Nanobody mutations against a Caudoviricetes minor tail protein

Target, the minor tail protein (possibly one domain of it): MSDTRKLGTIVTETPVTIEDVNSSRLELKVGGKIIAVAEKDTWRDDGNWTVSPTAITYVNGFIVVSESEAEDALEDLGLLYMSLKRGEL

Starting nanobody (VHH): QVQLVESGGGLVQAGGSLRLSCAASGFTFSRNLMAWYRQAPGKQRELVAAIFKYVGTYYADFVKGRFTISRGNAKNTVYLQMNSLSVEDTAVYYCATGTYTSSGGVLYYWGQGTQVTVSS

Structure prediction before any mutation:
């Protein structure tokens, strides 16, 4: 009797992806639908990225200081979105 | 192996308070998502609150300012402070975390849960 109390749920029928559109834009997609974007300010070239939810009305946009942080932020938004749409998280 | 251990549940009178704790271990945390869900008998499991590194906190509408999710000093501990409890809050409360798989899906882990019972 190895793991009768282990709890884990795989929830994946709809792909969650972060698409690198170009050097200043990332798109978080769920099933092909854009639910958030991250965009770099190319005018100031300060390295900051604005993360903007487009299909999550509870969360306001915010700024992060690198592409790596922008990717991490989009991953957070993907997990929140999946939690709200499925009710299983 | 991911482990989530909830504690702090019990019997409390309506209007009372409880503080739930969750200790997580055995994981390579990519994003530090921590959440509380609850499930009453015969009902679907529902999200209560979540805390994210960049997004901040999320609360279900039924919380109405009564509950607060927070992280402990250690990254792998999360709390749920529950105030102004009513009989409708009676449920098993689960700590949860989630991560992405290499195939682009999402994998969620749950604890065994802690019972909260609110009596009138």
């Amino acid at each position: 009797m190895s793991d009768t109390r282990k709890l884990g749920t795989i929830v994946t029928e709809t792909p969650v992806t972060i698409e690198d559109v170009n050097s200043s834009r990332l798109e978080l997609k769920v099933g092909g639908k854009i639910i958030a974007v991250a965009e770099k300010d190319t005018w100031r070239d300060d390295g900051n990225w604005t993360v903007s939810p487009t299909a999550i009305t509870y969360v306001n946009g915010f700024i992060v200081v690198s592409e790596s942080e922008a990717e991490d932020a989009l991953e957070d938004l993907g997990l929140l979105y999946m939690s709200l749409k499925r009710g299983e998280l | 192996q991911v482990q989530l251990v909830e504690s702090g549940g019990g019997l409390v009178q309506a209007g009372g308070s409880l503080r739930l704790s969750c200790a997580a271990s055995g994981f390579t945390f990519s994003r530090n998502l921590m959440a509380w869900y609850r499930q009453a008998p015969g009902k679907q499991r529902e999200l209560v609150a979540a805390i994210f590194k960049y997004v901040g906190t999320y609360y279900a509408d039924f919380v109405k300012g009564r509950f607060t999710i927070s992280r402990g000093n250690a990254k792998n501990t999360v709390y749920l402070q529950m105030n102004s409890l009513s009989v409708e809050d009676t449920a098993v409360y689960y700590c949860a975390t989630g991560t992405y798989t290499s195939s682009g899906g999402v994998l969620y882990y749950w604890g065994q849960g802690t019972q909260v019972t609110v009596s009138s």

The site centred on a target helix spanning D72 to L84, acidic at one end (D72, E75, D76) and largely hydrophobic further along (L79, L80, M82, L84). The binder's CDR1 touched this helix, CDR2 lay against it and reached target Y58 and F62, and CDR3 bridged it to the target strands carrying T9, V11 and V16. All structures and outcomes here were computed with a structure prediction model rather than measured, and real binding may differ.

Numbering is sequential along each chain, not by an antibody scheme. All mutations were in the binder, and its partners are marked as target residues. Each trial began from the best design so far, initially the starting nanobody.

Trial 1. R31→K, Y54→A and Y108→F were made together. R31 had formed a salt bridge with target E75, Y54 had covered target F62, V64, E69, D72 and A73, and Y108 had touched target V11 and paired backbones with T9. With these mutations, the complex was predicted to form about as readily, and they were not kept. K31 had no steady partner, A54 packed only against target D72, and F108 moved to target M82, S83 and R86. Gains there may have offset the losses.

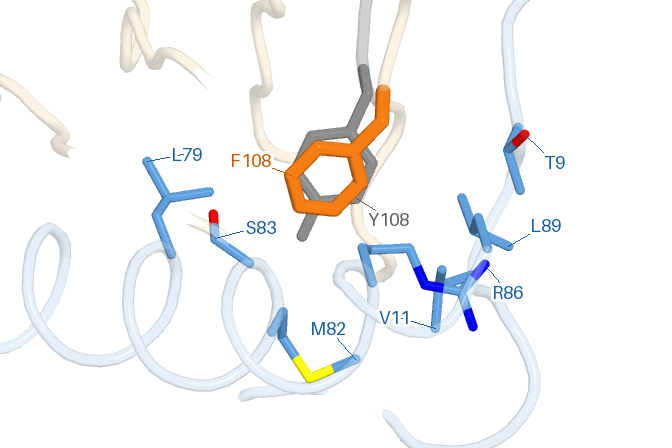
Y108→F, with the old side chain gray, the new one orange, and target residues including V11, M82, S83 and R86 blue. The close-ups each come from a single predicted structure, whose polar contacts are dashed; the text counts only contacts that most of the models share.

Trial 2. L107→Y changed a CDR3 residue resting on target I10. Its predicted effect on binding was neutral, and leucine stayed. The tyrosine spread over target G8, T9 and I10, so covering more of this strand apparently added little.

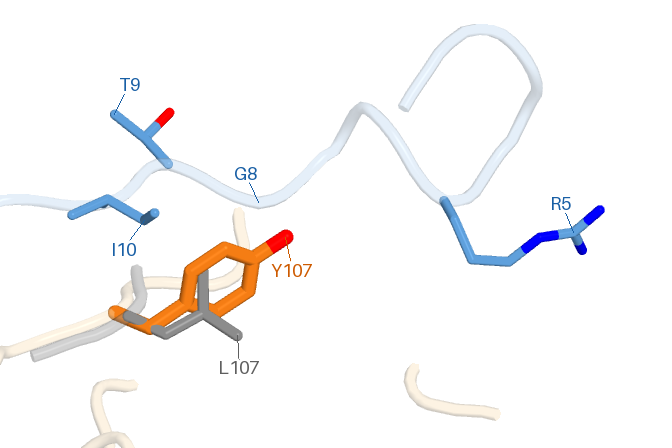
L107→Y beside target R5, G8, T9 and I10.

Trial 3. K53→W and V55→W were combined with Y100→A. The K53 backbone had hydrogen-bonded to target D76, V55 had touched target V59, D76 and L77, and Y100 had lain between target V16 and the helix, bonding to the backbone at E75 and L79. The variant was predicted to perform far worse than the best design so far. It could not be placed reliably on the target. Crowding by two tryptophans and loss of the tyrosine were both plausible causes.

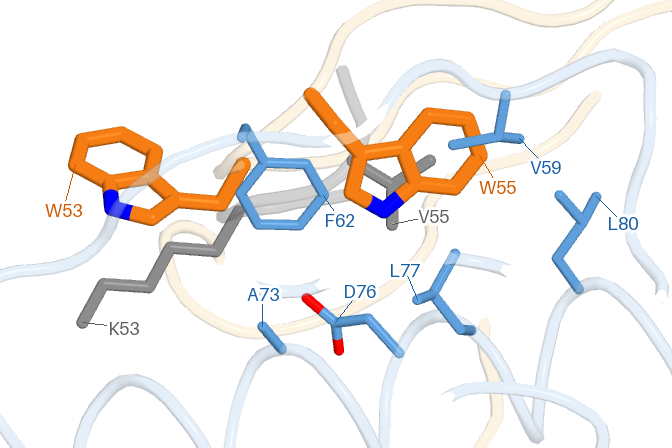
V55→W and K53→W near target V59, F62, D76 and L77.

Trial 4. V106→I lengthened a side chain that touched target L79 and M82, while its backbone paired with target V11. The predicted strength of binding persisted, and valine was retained. Isoleucine kept both hydrophobic contacts without the backbone bond, suggesting that this patch accepted a slightly larger aliphatic group.

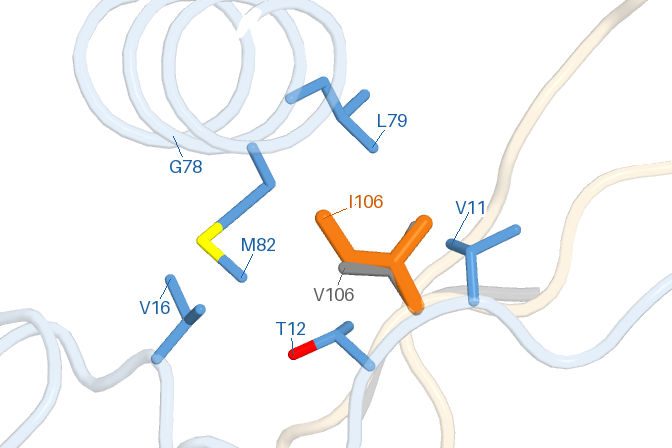
V106→I among target V11, V16, L79 and M82.

Trial 5. R31→K, on its own, replaced the arginine paired with target E75. Once it was in the sequence, predicted affinity was essentially unchanged, and it was not carried forward. Lysine formed a salt bridge with target D72 instead. The acidic end of the helix seemed to accommodate either positive side chain.

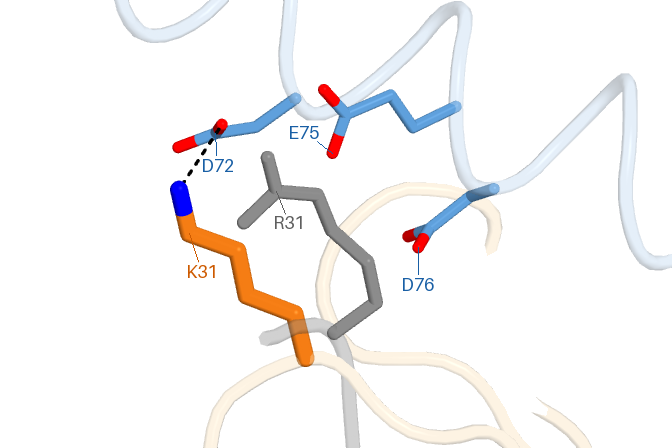
R31→K with target D72, E75 and D76.

Trial 6. F52→W, Y54→A and Y100→M changed three aromatic residues. F52 had sat on target D76, L79 and L80, Y54 on the patch around target F62, and Y100 between target V16 and the helix. The best design so far remained the better predicted binder. No dependable pose emerged. Since Y54→A had been tolerated in trial 1, suspicion fell more on the other two mutations.

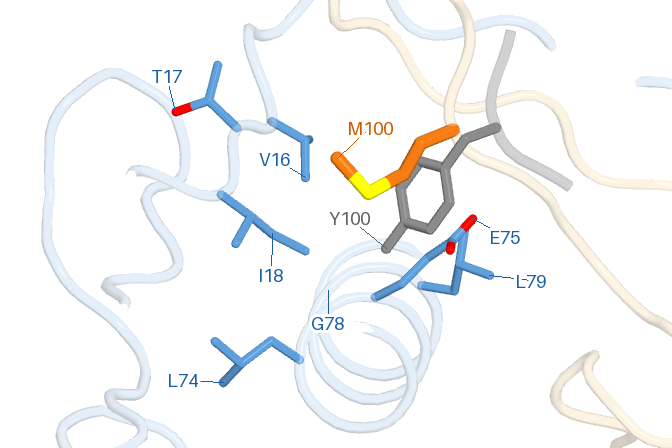
Y100→M near target V16, E75, G78 and L79.

Trial 7. F52→V came with Y58→D and T99→L. F52 had covered the middle of the helix, binder Y58 had packed against target Y58, L80 and L84, and T99 had grazed target L79. The mutated binder was predicted to form its complex less readily. Its placement was uncertain, but removing two rings and putting a charge beside leucines probably suited this hydrophobic surface poorly.

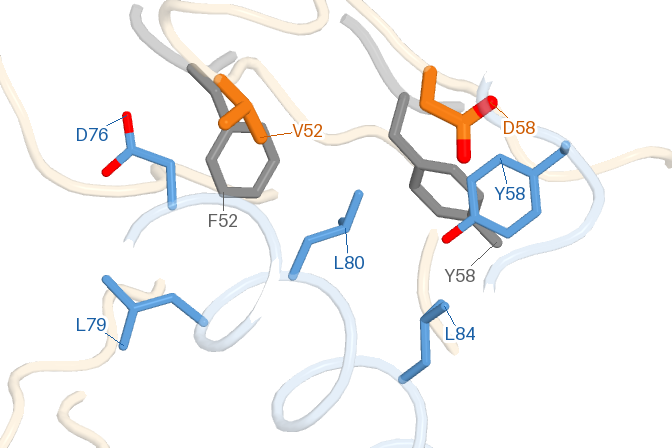
Binder F52→V and Y58→D with target Y58, L79, L80 and L84.

Trial 8. R31→H, G104→L and Y108→S altered the salt-bridge partner of target E75 and two residues whose backbones paired with target V16 and T9, respectively. The computed effect on binding was detrimental. No reliable contacts were available to explain it. Histidine is mostly uncharged, leucine restricts a backbone more than glycine, and serine offers little surface, so any of them might have contributed.

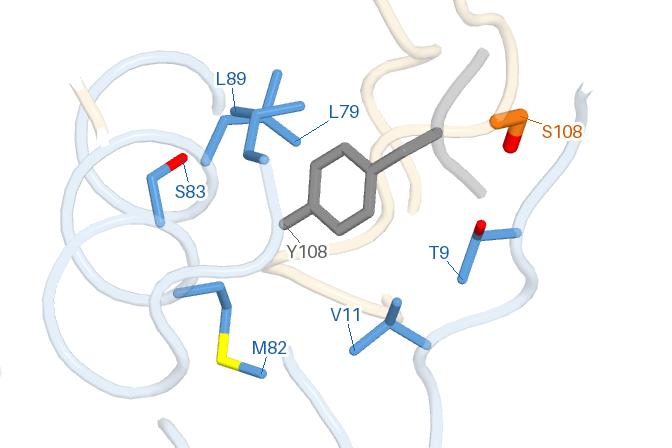
Y108→S, overlaid on the earlier design's pose, near target T9, V11, M82 and S83.

Trial 9. Y54→I was paired with G105→Q. Y54 had reached from target D72 and A73 to F62, V64 and E69, while G105 had only brushed target V11 and T12. This variant was predicted to perform better than the best design so far and replaced it. I54 kept target D72 and A73 and the backbone bond to D76. Q105 packed against target V11 and T12 and hydrogen-bonded to the latter's backbone, and binder K53 gained a salt bridge with target D72. A firmer hold on the strand may have helped, although neither mutation was tested alone.

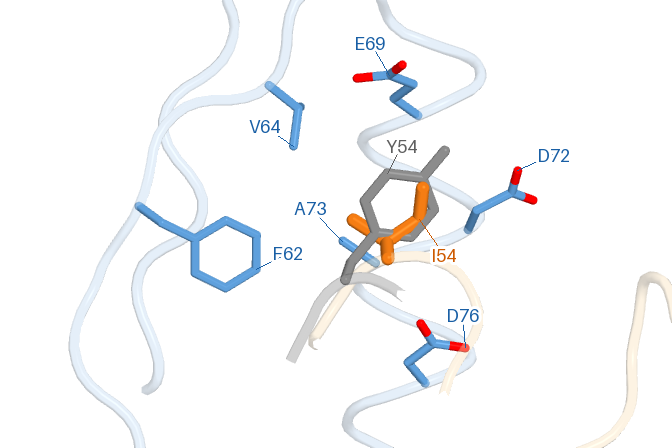
Y54→I beside target F62, D72, A73 and D76.

Trial 10. The mutations were L33→Y, I54→N and G104→I. L33 had touched target L79, I54 had touched target D72 and A73, and G104 had paired with the backbone of target V16. The predicted strength of binding shrank. Y33 added a hydrogen bond to target S83, but N54 lost its packing, and I104 traded its backbone bond for contact with target P15. Those losses may have outweighed the new bond.

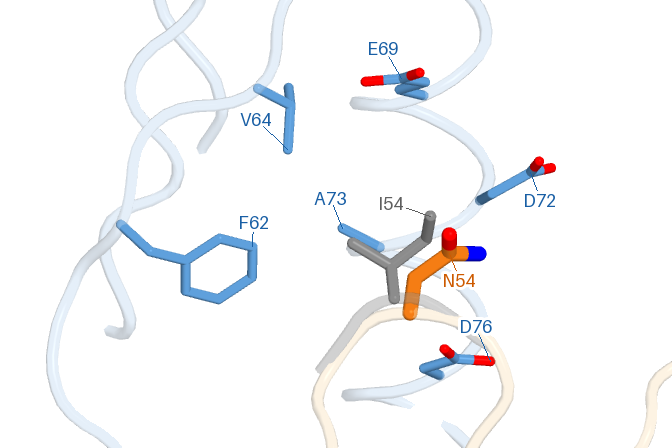
I54→N near target F62, D72, A73 and D76.

Trial 11. F52→K, Q105→W and Y109→F were introduced together. F52 had rested on target D76, L79 and L80, Q105 had held target V11 and T12, and Y109 had scarcely reached target G8. With these in the sequence, expected affinity was far lower. The pose was unresolved. A charge against the leucines, or loss of the glutamine's hydrogen bond, could have been responsible.

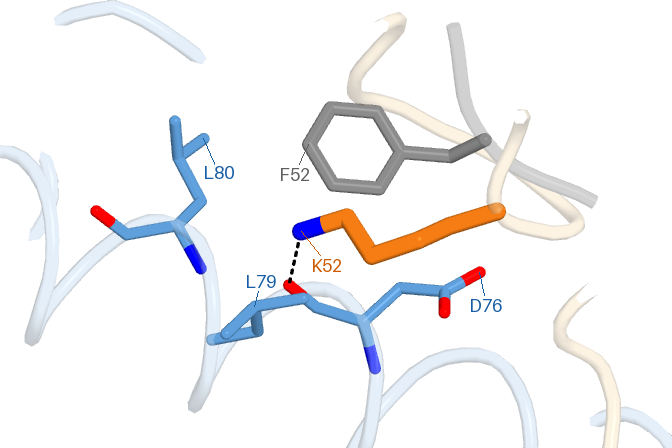
F52→K with target D76, L79 and L80.

Trial 12. Y100→Q and V106→L changed two CDR3 residues facing the helix. Y100 had hydrogen-bonded to the backbone of target E75 and L79, and V106 had touched target L79 and M82. The best design so far was roughly matched as a predicted binder and stayed in place. Q100 bonded to target V16 and E75, while L106 kept the valine's contacts and added target T12 and V16. These gains possibly compensated for the missing ring.

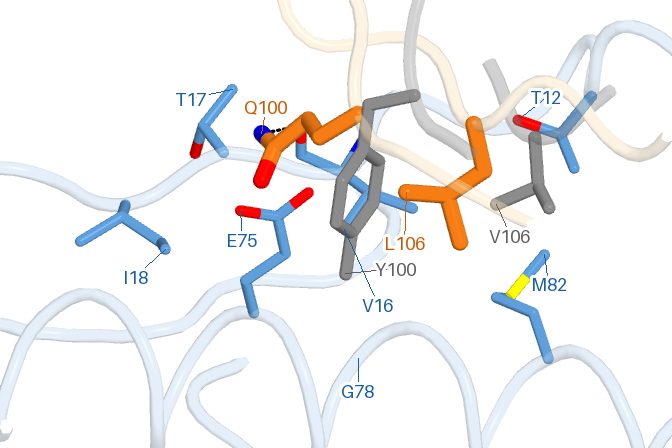
V106→L and Y100→Q among target T12, V16, E75 and M82.

Trial 13. K53→P and V55→I were combined with L107→V. K53 had made a salt bridge with target D72 and a backbone bond to D76, V55 had touched target D76 and L77, and L107 had touched target T9. With these mutations, the complex was predicted to form more readily, and all were carried forward. P53 made little contact, I55 extended to target F62 and A73, and V107 met target V11. Fuller hydrophobic packing, or a loop stiffened by proline, may have more than repaid the lost bonds.

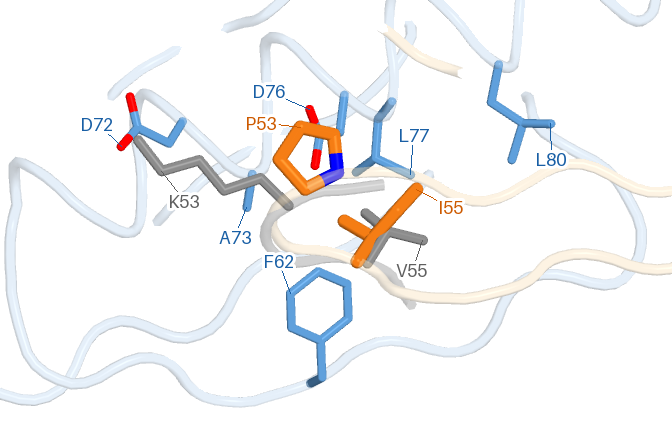
V55→I and K53→P near target F62, D72, A73, D76 and L77.

Trial 14. The mutations were R31→K, I55→L and G104→Q. R31 had paired with target E75, I55 had sat among target F62, A73, D76 and L77, and G104 had bonded to target V16. Their modelled effect on binding was detrimental. K31 found no stable partner, and L55 exchanged target A73 for L80. Q104 kept its backbone bond, but neighbouring Q105 lost contacts with target T12 and E13. Because R31→K alone had been neutral, the other two were likelier causes.

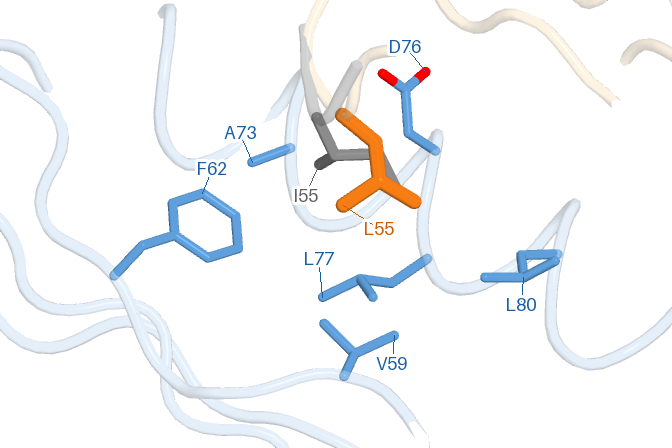
I55→L among target F62, A73, L77 and L80.

Trial 15. G104→L and V106→K changed residues whose backbones paired with target V16 and T12, respectively; V106 had also packed against target L79 and M82. The variant was predicted to perform far worse than the best design so far. Both backbone pairings vanished, L104 hardly met the target, and K106 lay against target V11 and L79. A bulkier turn and a charge on a hydrophobic patch may have unseated the loop.

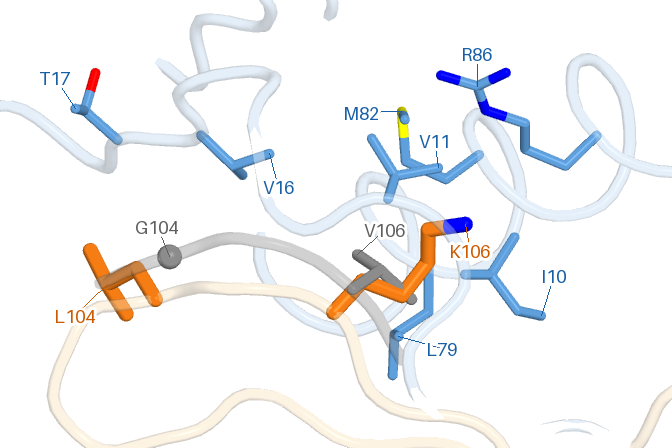
V106→K and G104→L near target V11, V16, L79 and M82.

Trial 16. L33→V, I55→N and V107→Y altered residues touching target L79, the pocket by target F62 and L77, and target V11, respectively. The computed strength of binding shrank sharply, and no trustworthy pose was found. Tyrosine at binder position 107 had been tolerated in trial 2, which pointed tentatively to the polar asparagine or the shortened side chain at 33.

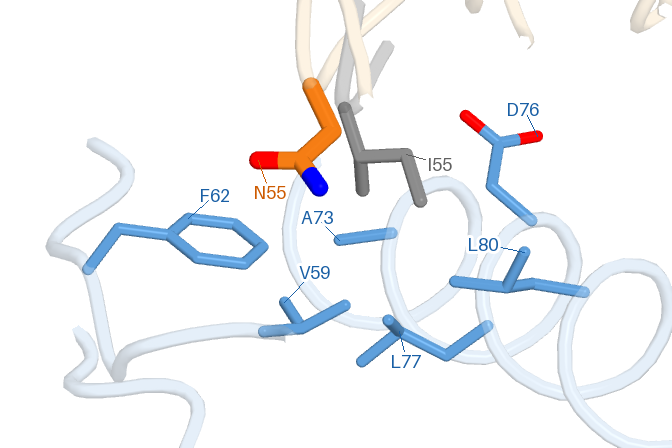
I55→N beside target F62, A73, D76 and L77.

Trial 17. F52→Y, Y100→N and Y109→F were made together. F52 had touched target D76, L79 and L80, Y100 had spanned target V16, E75, G78 and L79, and Y109 had touched target T9. Once they were in place, predicted affinity was far lower. Y52 and F109 kept the same partners, whereas N100 touched only target L79 and lost both hydrogen bonds. That loss was a plausible cause, since asparagine made none of the replacement bonds that glutamine had in trial 12.

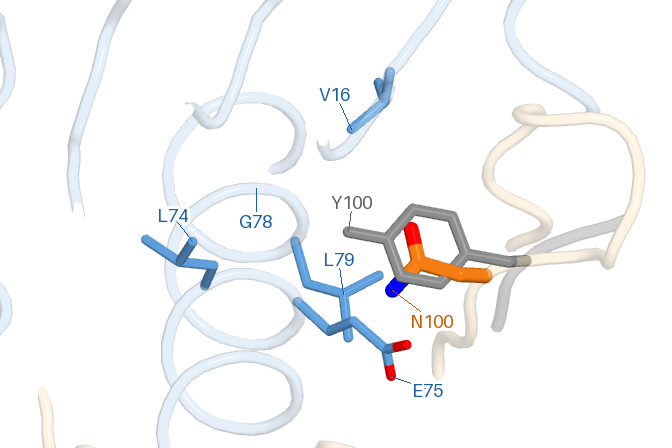
Y100→N with target V16, E75, G78 and L79.

Trial 18. G98→A added a methyl group to a CDR3 residue that just grazed target L79. The best design so far was outperformed as a predicted binder, and the mutation was kept. A98 still made only marginal contact, while binder Y37 gained a hydrogen bond to target S83 and binder I54 gained packing on target D76. Alanine's own contacts did not explain the gain; it may have steadied the base of the loop.

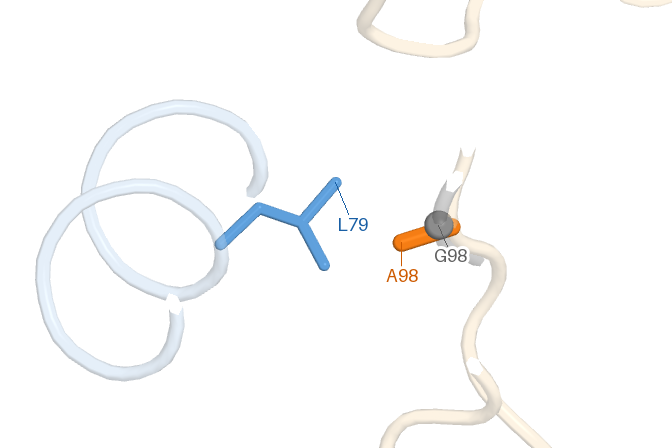
G98→A beside target L79.

Trial 19. F52→L came with V107→P and Y108→L. F52 had covered target D76, L79 and L80, and V107 had touched target T9 and V11. Y108 had packed against target T12 and L89 and hydrogen-bonded to S83. With these mutations, the complex was expected to form less readily. L52 kept its partners, but P107 lost most of its packing. L108 retained a backbone bond to target I10 and touched R86, without the bonds to target S83. A looser CDR3 was the likely reason.

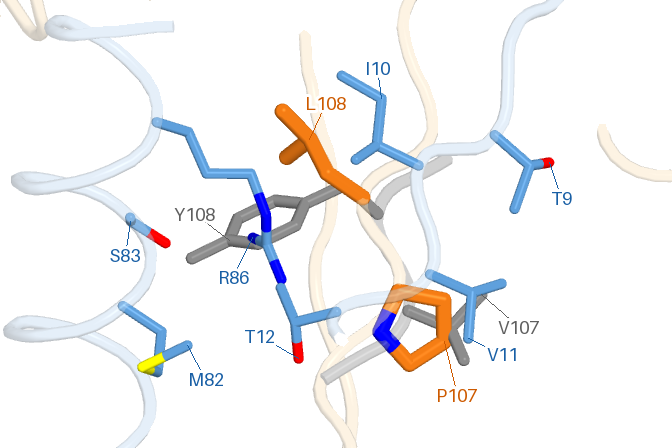
Y108→L and V107→P near target T9, I10, V11, S83 and R86.

The best design overall came from trial 18 and carried K53→P, Y54→I, V55→I, G98→A, G105→Q and L107→V. It was predicted to bind far better than the starting nanobody, with moderate confidence in the modelled interface.

Final sequence: QVQLVESGGGLVQAGGSLRLSCAASGFTFSRNLMAWYRQAPGKQRELVAAIFPIIGTYYADFVKGRFTISRGNAKNTVYLQMNSLSVEDTAVYYCATATYTSSGQVVYYWGQGTQVTVSS

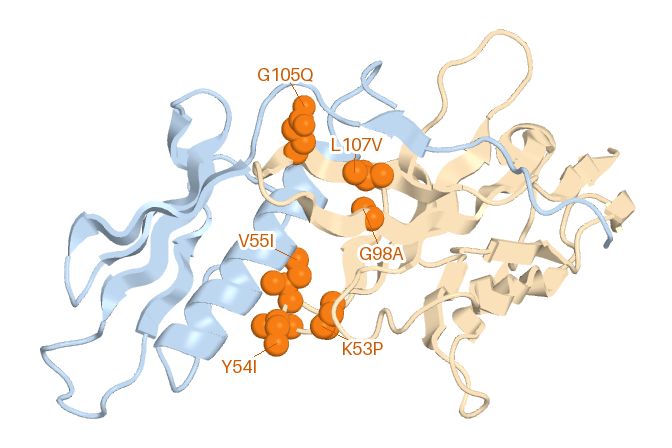
The whole final complex, with the target pale blue, the binder pale orange, and side chains that differ from the start as orange spheres.

The predictions favored a binder that covered the target helix with hydrophobic side chains: L33, F52 and Y58 over target L79, L80 and L84, and isoleucines at 54 and 55 near target A73 and D76, following a proline at 53. Arginine or lysine at binder position 31 suited the acidic end. Binder Y100 supplied both packing and hydrogen bonds, and was matched only by glutamine accompanied by V106→L.

Along the target strands, the predictions favored a CDR3 that paired backbones with target I10, T12 and V16. That loop had glycine at 104, glutamine at 105, an aliphatic residue at 106, valine at 107 and an aromatic ring at 108. Alanine at 98 was the only gain traced to a single mutation.

Every variant that replaced binder L33, F52 or G104 was predicted to bind worse, as were those with tryptophan, leucine or asparagine at 55, aspartate at 58, lysine at 106, proline at 107 or no ring at 108. These mutations all came in combinations, so individual blame remained uncertain. Taken together, the predictions favored keeping charge off the target's hydrophobic face and bulk out of binder position 104.